# Designing a nanobody against a Flavobacterium NIPSNAP protein

The target is a NIPSNAP protein from Flavobacterium.

Target sequence: MITCHLKYTIDPYLVSLFEQYGKLWIDLVNRFGGQHHGYFLPSEGANNIPYALFSFPSLAEYESYRKSILTDKECIEAFKLGEQSKCILSYEGTFLRPVLN

Starting nanobody, numbered sequentially along the chain: QVQLVESGGGLVQPGGSLRLSCVDSRSSNDPAIKNWYRQAPGKERELVAALLTSGKTVYADSVKGRFTISRDNAKNTVYLQMRDLKPEDTAVYYCNLALLFSDDPDPWGQGTQVTVSS

Structure prediction before any mutation:
Amino acid sequence: MITCHLKYTIDPYLVSLFEQYGKLWIDLVNRFGGQHHGYFLPSEGANNIPYALFSFPSLAEYESYRKSILTDKECIEAFKLGEQSKCILSYEGTFLRPVLN
Amino acid sequence: QVQLVESGGGLVQPGGSLRLSCVDSRSSNDPAIKNWYRQAPGKERELVAALLTSGKTVYADSVKGRFTISRDNAKNTVYLQMRDLKPEDTAVYYCNLALLFSDDPDPWGQGTQVTVSS
């Protein structure tokens, strides 16, 4: 199992657009065989740094997901919405090895 | 040729309502996000509402609960129903299509002016 950790820098005036964007990706990741653990918006501290976590069974399945979303209508649409809303200023992805009970 | 024509703008009192229309005369059924943007003087154009191909809707915080985007496929028309209008809503409103699979530029309408003043 591999877990992707996404750290975003967002426009603090566009948090609700980012939330709506995140809800789209929760559904999409889950539909493509991932397990989305959710988006985590700032509650205390910096007001514009949210996080997201999702997992795939392996790097191979993650790579298959990445290829699939480049041609999928709903994923392309979600990417276009993110671009047009300008709610995301930058992001950084890190691949983690989960340690579970 | 892609042609988008907005209508329904005008002068309205605070608390009032307007319905904007955007007629799409495209000869193509290419999938697209249907959008309303607005631009106030001296400001950048901002997304107001989006209608996804699934029918899901997305709204800017400033209009959520007051504005509703919808469509009538029989008329190739996209609507923006605006309620409880505020002076801050004063802007030129633009209809736009974000094309999903085309290399062509995304089409824009010419805009319709909405003015909210007492």

Every structure and every effect on binding described here is computed by a structure prediction model, not measured.

## CDR2 against the target's helices

Trial 1 changes L to K at position 52 in the binder's CDR2, and the model finds the variant far less likely to bind. The leucine rests against the target's L24 and E77; with lysine, no reliable pose emerges. A positive charge might seem a good match for E77, but the site probably depends more on a snug nonpolar fit.

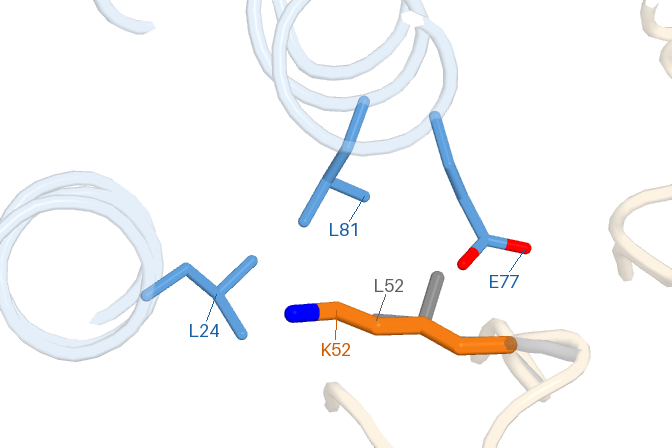
The L to K substitution at position 52, overlaid on the earlier pose near target L24, E77 and L81, with the old side chain gray, the new one orange and target residues blue. These views use one predicted model apiece and draw its polar contacts as dashes; the discussion ignores those that don't recur across predictions.

In trial 2, L to N at position 52 also makes binding far less likely, by the model. The contacts with the target's L24 and E77 again give way to an uncertain pose. Asparagine is branched like leucine and carries no charge, but its polar amide is probably a poor partner for L24.

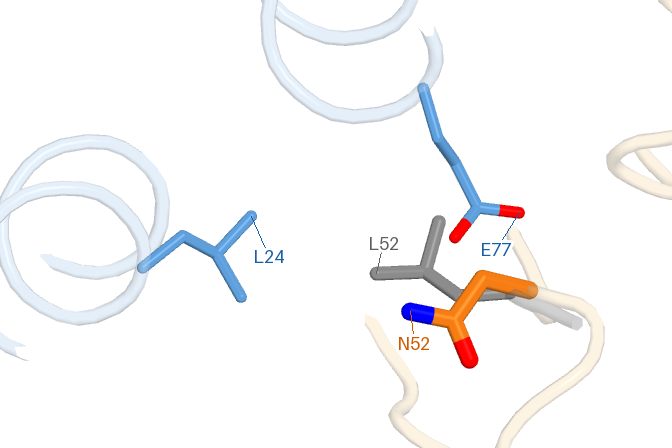
The L to N substitution at position 52, overlaid on the earlier pose near target L24 and E77.

Trial 3 substitutes Y to E at position 59 in CDR2, and the predicted chance of binding falls sharply. The tyrosine hydrogen bonds to the target's Q20 through its backbone, which glutamate could also do in principle. Yet the model cannot place the variant with confidence, so that contact does not explain the loss.

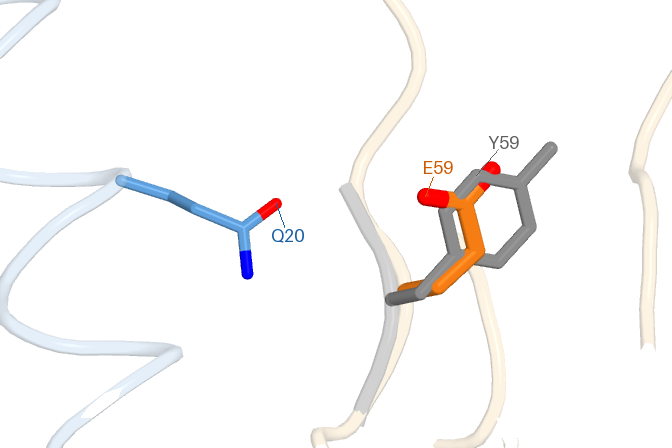
The Y to E substitution at position 59, overlaid on the earlier pose near target Q20.

With V to I at position 58 in CDR2, trial 4 is more likely to bind, by the model. Both side chains lie against the target's Q20 and L81. Isoleucine keeps valine's branching and adds one carbon, which may fill the same space more completely. The substitution is carried forward in the running best.

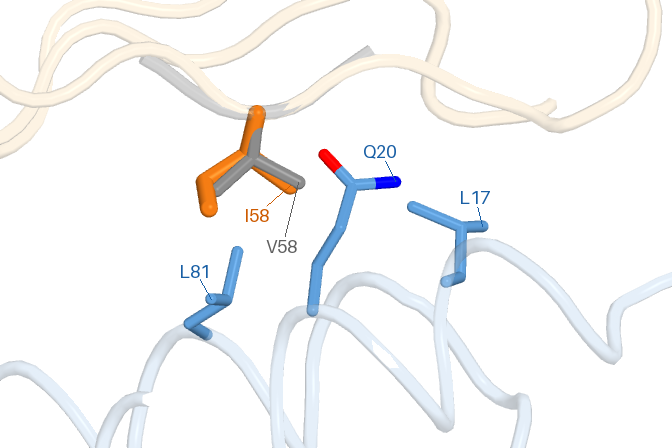
The V to I substitution at position 58, with target L17, Q20 and L81.

## The margins of the interface

Trial 5, D to E at position 104 in CDR3, leaves the predicted likelihood of binding about the same. Neither residue makes a lasting contact with the target, and the substitution lengthens the side chain without altering its charge. The running best keeps D104.

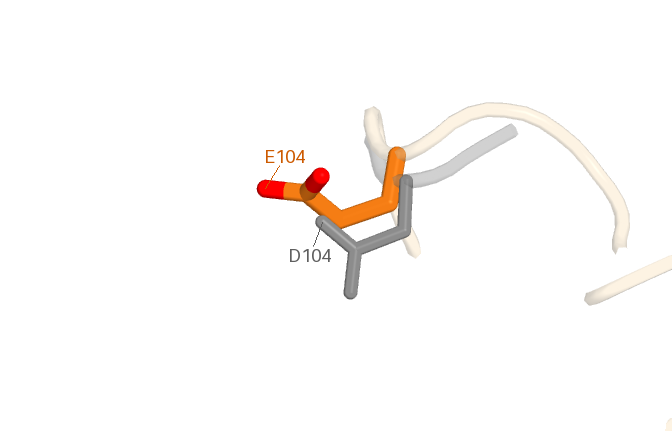
The D to E substitution at position 104, with no target residue close enough to show.

Trial 6 changes K to E at position 34 in CDR1, and the model rates the variant more likely to bind. Neither lysine nor glutamate touches the target consistently, so direct contacts cannot account for the gain. Reversing the charge might affect the binder's loops or its longer-range electrostatics. E34 joins I58 in the running best.

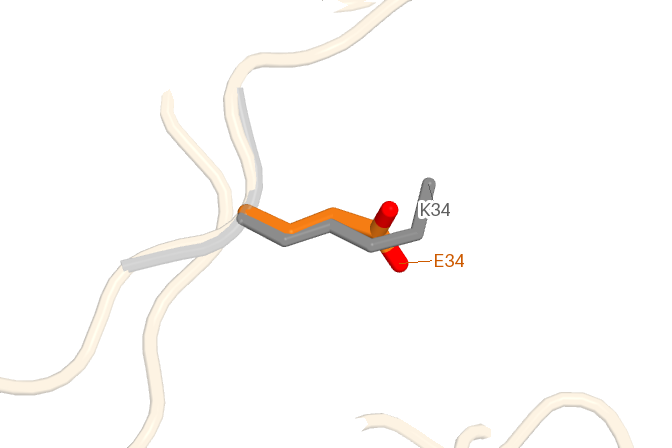
The K to E substitution at position 34, with no target residue close enough to show.

## Around the target's E77 and Q20

In trial 7, T to W at position 53 in CDR2 gives a design far less likely to bind, by the model. Threonine nestles against the target's E77 and hydrogen bonds to it through both backbone and side chain. Tryptophan keeps only the backbone bond and leans on the target's K73 instead.

The binder's S54 gains contact with the target's E74 and hydrogen bonds to E77, but its framework residue D61 loses contact with the target's L14 and its bonds to the backbone of V15 and S16. The bulky ring may shift the whole binder, so that new contacts in one place cost established ones elsewhere. T53 stays.

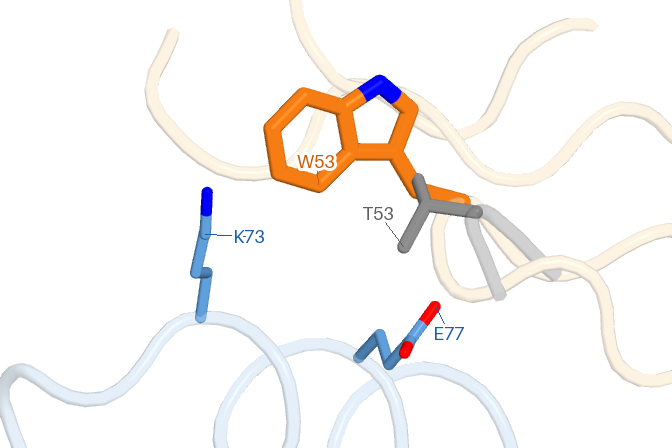
The T to W substitution at position 53, with target K73 and E77.

Trial 8 makes the substitution Y to V at position 59, and binding becomes more likely, by the model. The backbone hydrogen bond to the target's Q20 persists, so the contacts show no reason for the improvement. Valine favors an extended backbone and may hold this segment in place better than tyrosine or the glutamate of trial 3. The running best now carries E34, I58 and V59.

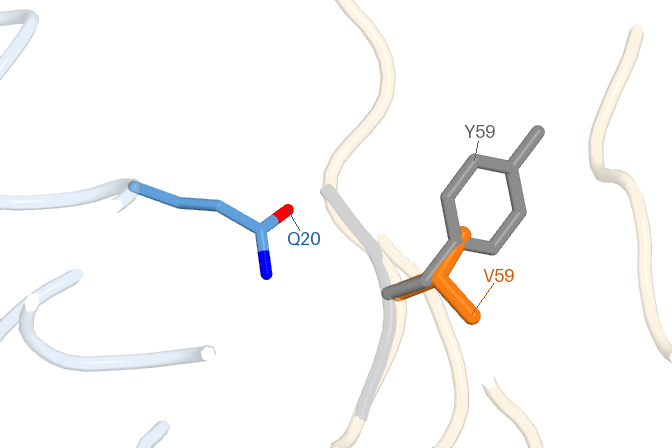
The Y to V substitution at position 59, with target Q20.

For trial 9, I to L at position 33 in CDR1, the model sees essentially no change in the likelihood of binding. Isoleucine lies against the target's E77 and K80, and leucine reaches L81 as well. The two isomers seem to serve equally well here, and the added contact brings no clear benefit. I33 is retained.

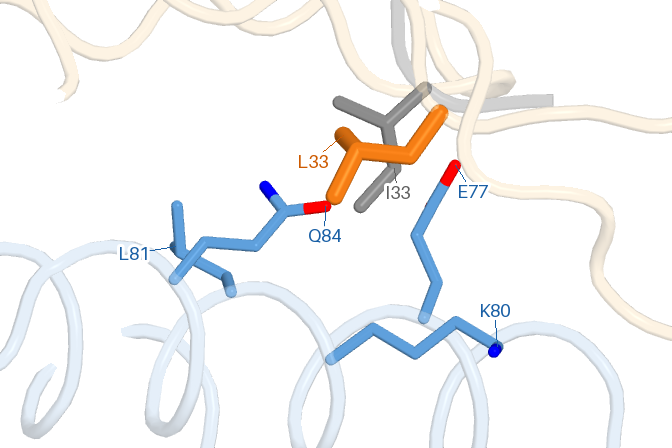
The I to L substitution at position 33, with target E77, K80, L81 and Q84.

## Binder positions 100 and 52 beside the target's E77

Trial 10 changes L to F at position 100 in CDR3, and the variant is far less likely to bind, by the model. Leucine sits against the target's K73, E77 and K80, charged residues whose carbon stems offer a nonpolar surface. Phenylalanine keeps E77 and K80 but trades K73 for I76. Elsewhere, the binder's A98 gains contact with the target's K80, while its L47 loses the target's Q84. The flat ring probably fits this stretch of helix less well than leucine's compact fork.

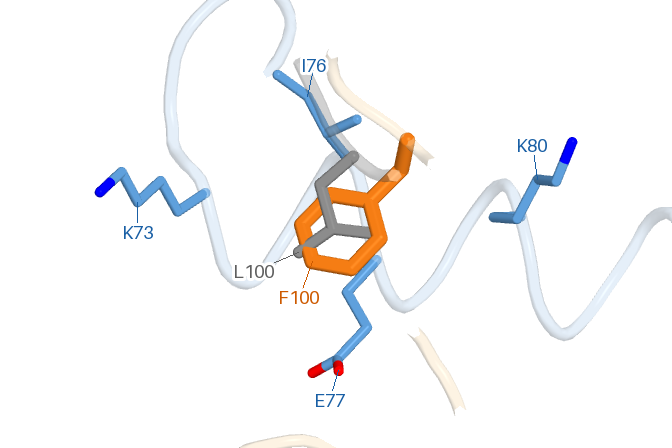
The L to F substitution at position 100, with target K73, I76, E77 and K80.

L to G at position 52, in trial 11, greatly lowers the modelled likelihood of binding. Glycine has no side chain to take over leucine's contacts with the target's L24 and E77, and the model finds no dependable pose. An empty space and a more flexible CDR2 could both contribute.

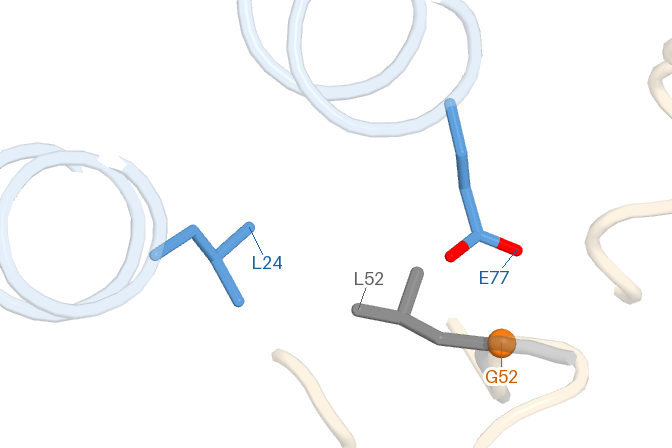
The L to G substitution at position 52, overlaid on the earlier pose near target L24 and E77.

Trial 12 tests L to W at position 100, which the model judges far less likely to bind. Leucine's fit against the target's K73, E77 and K80 is replaced by an arrangement too uncertain to interpret. Together with phenylalanine, this suggests that the site accommodates large rings poorly.

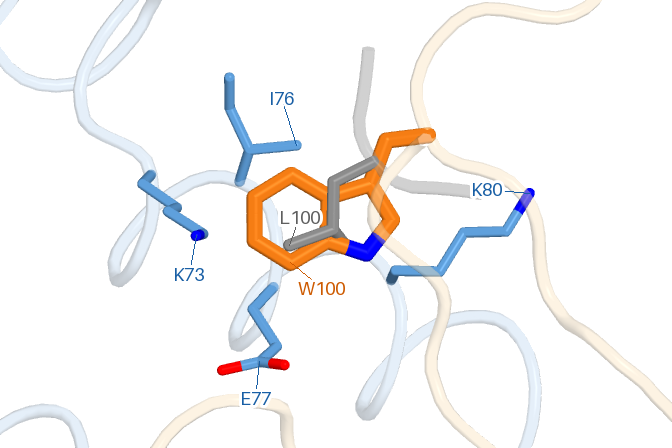
The L to W substitution at position 100, with target K73, I76, E77 and K80.

In trial 13, the substitution is L to V at position 52, and predicted binding is much less likely. The shorter valine touches the target's L81 in place of L24 and E77. The binder also loses the contacts of I33 with the target's K80 and of L47 with the target's Q84, along with the hydrogen bond from K64 to the target's S16. Nonpolar character alone seems insufficient: leucine's reach may help seat the rest of the interface.

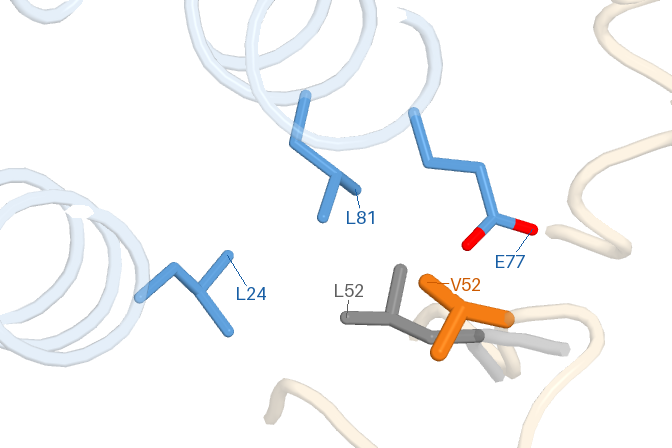
The L to V substitution at position 52, with target L24, E77 and L81.

Trial 14 substitutes L to R at position 100, leaving the design far less likely to bind, by the model. Arginine stays against the target's E77 and forms a salt bridge with it, but gives up leucine's contacts with K73 and K80. The ion pair apparently cannot make up for the lost packing, and those nearby lysines may repel another positive charge.

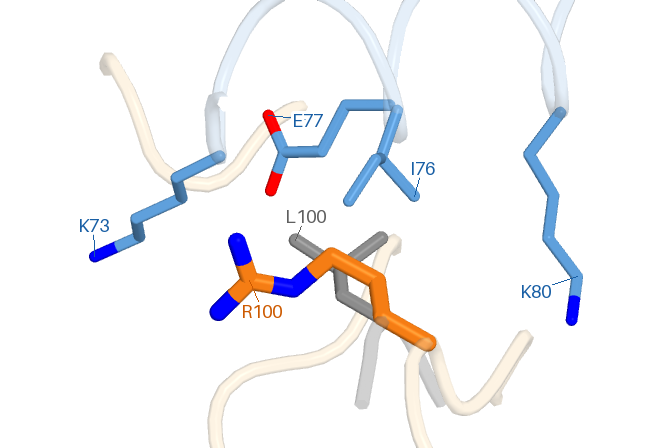
The L to R substitution at position 100, with target K73, I76, E77 and K80.

With L to F at position 52, trial 15 is predicted to be far less likely to bind. Phenylalanine is nonpolar like leucine, yet the model reaches no trustworthy pose for it. Its rigid ring may be too broad for the space leucine occupies by the target's L24 and E77.

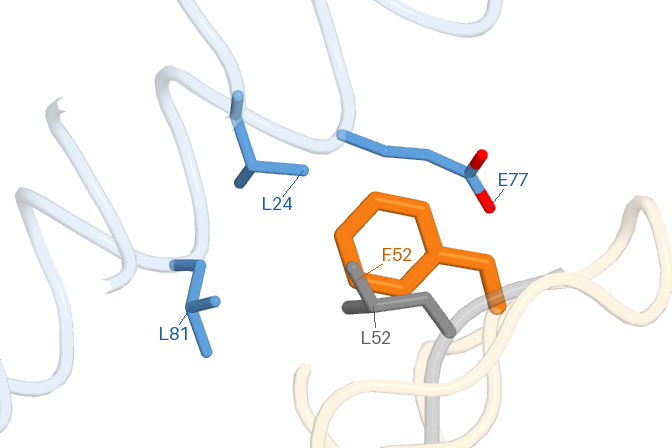
The L to F substitution at position 52, with target L24, E77 and L81.

Trial 16 changes L to Y at position 52, and the model again makes binding far less likely. Tyrosine's hydroxyl could in principle bond to the target's E77, but no convincing pose replaces leucine's contacts there and with L24. Smaller, larger and polar replacements all fare poorly, which suggests a need for both leucine's shape and its nonpolar surface. The running best keeps L52 and L100.

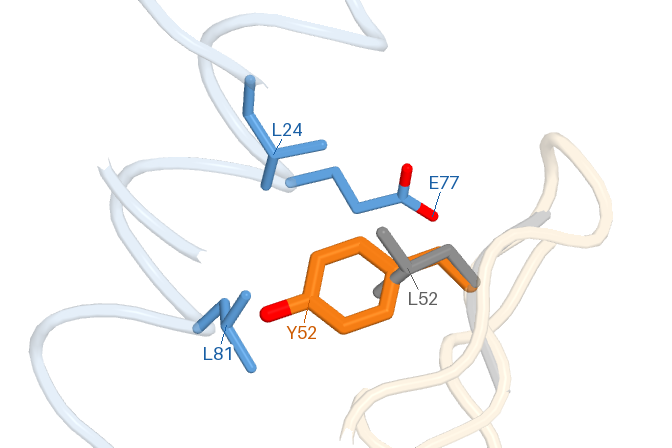
The L to Y substitution at position 52, overlaid on the earlier pose near target L24, E77 and L81.

## Near the target's L81 and Q84

Trial 17, I to F at position 58, is less likely to bind, by the model. Phenylalanine keeps isoleucine's contacts with the target's Q20 and L81 and extends to L24, while the binder's T53 picks up the target's K73. Touching more of the target does not ensure a better fit. The site seems to have room for a little more than valine, but a ring may crowd it, and I58 stays.

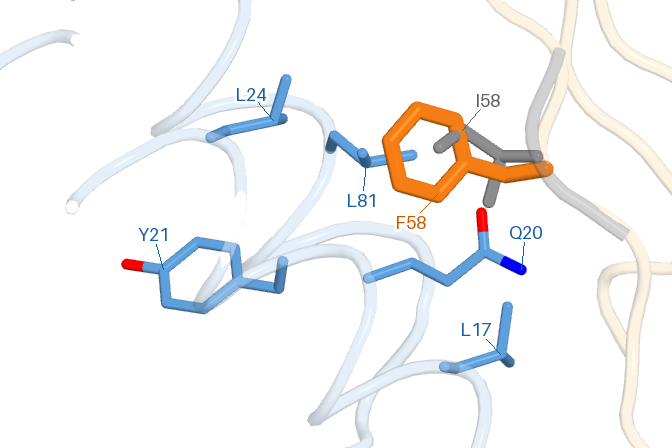
The I to F substitution at position 58, with target L17, Q20, Y21, L24 and L81.

In trial 18, A to S at position 98 in CDR3 leaves the design about as likely to bind as the running best, by the model. Alanine only grazes the target's Q84, whereas serine hydrogen bonds to it. The new bond may do little more than replace bonds both groups would make with water. A98 is retained.

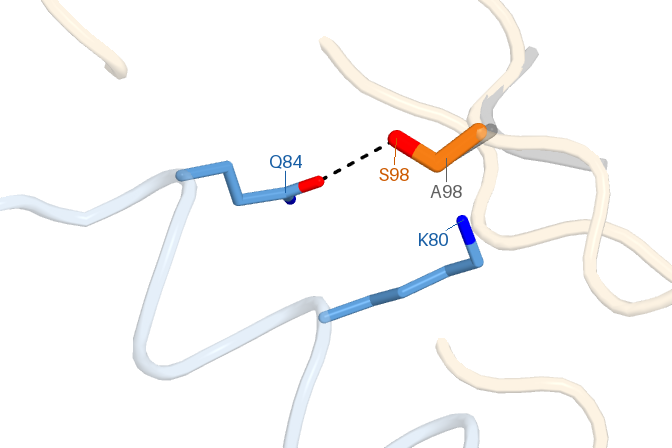
The A to S substitution at position 98, with target K80 and Q84.

## The interface as a whole

The best design overall comes from trial 8 and combines K to E at position 34, V to I at position 58 and Y to V at position 59. By the model, it is far more likely to bind than the starting nanobody, and its interface is predicted with confidence.

Final sequence: QVQLVESGGGLVQPGGSLRLSCVDSRSSNDPAIENWYRQAPGKERELVAALLTSGKTIVADSVKGRFTISRDNAKNTVYLQMRDLKPEDTAVYYCNLALLFSDDPDPWGQGTQVTVSS

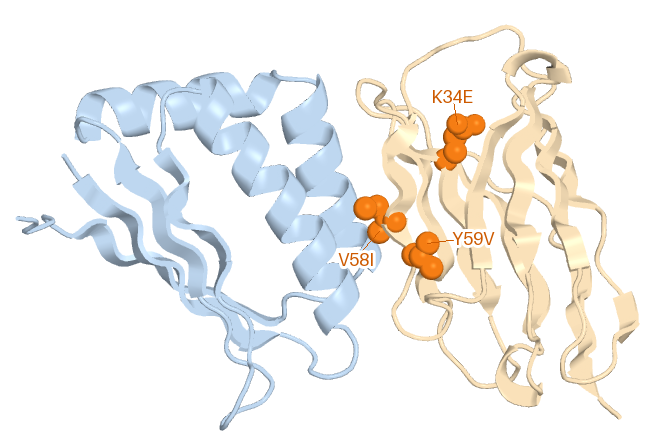
The final complex, with the target pale blue, the binder pale orange and the side chains that differ from the start shown as orange spheres.

The predictions favor a binder that covers a mostly helical surface with medium-sized aliphatic side chains. Leucine is preferred at position 52, against the target's L24 and E77, and at position 100, against its K73, E77 and K80. Isoleucine suits position 58, by the target's Q20 and L81, while either isoleucine or leucine serves at position 33.

Polar contacts surround this packing. The small, hydroxyl-bearing T53 bonds to the target's E77, and position 59 bonds through its backbone to Q20, with valine the favored side chain. Glutamate is preferred to lysine at position 34, despite making no persistent contact. Several untested binder residues complete the modelled interface, including D61 at the target's L14 to L17, N35 at its Q84, L99 at its K80 and F101 at its K73 and I76.

The predictions weigh against aromatic rings at positions 52, 53, 58 and 100, smaller or polar residues at 52, glutamate at 59 and arginine at 100. Although much of this target surface is charged, the model favors closely fitting side chains over added bulk or a new salt bridge that sacrifices packing.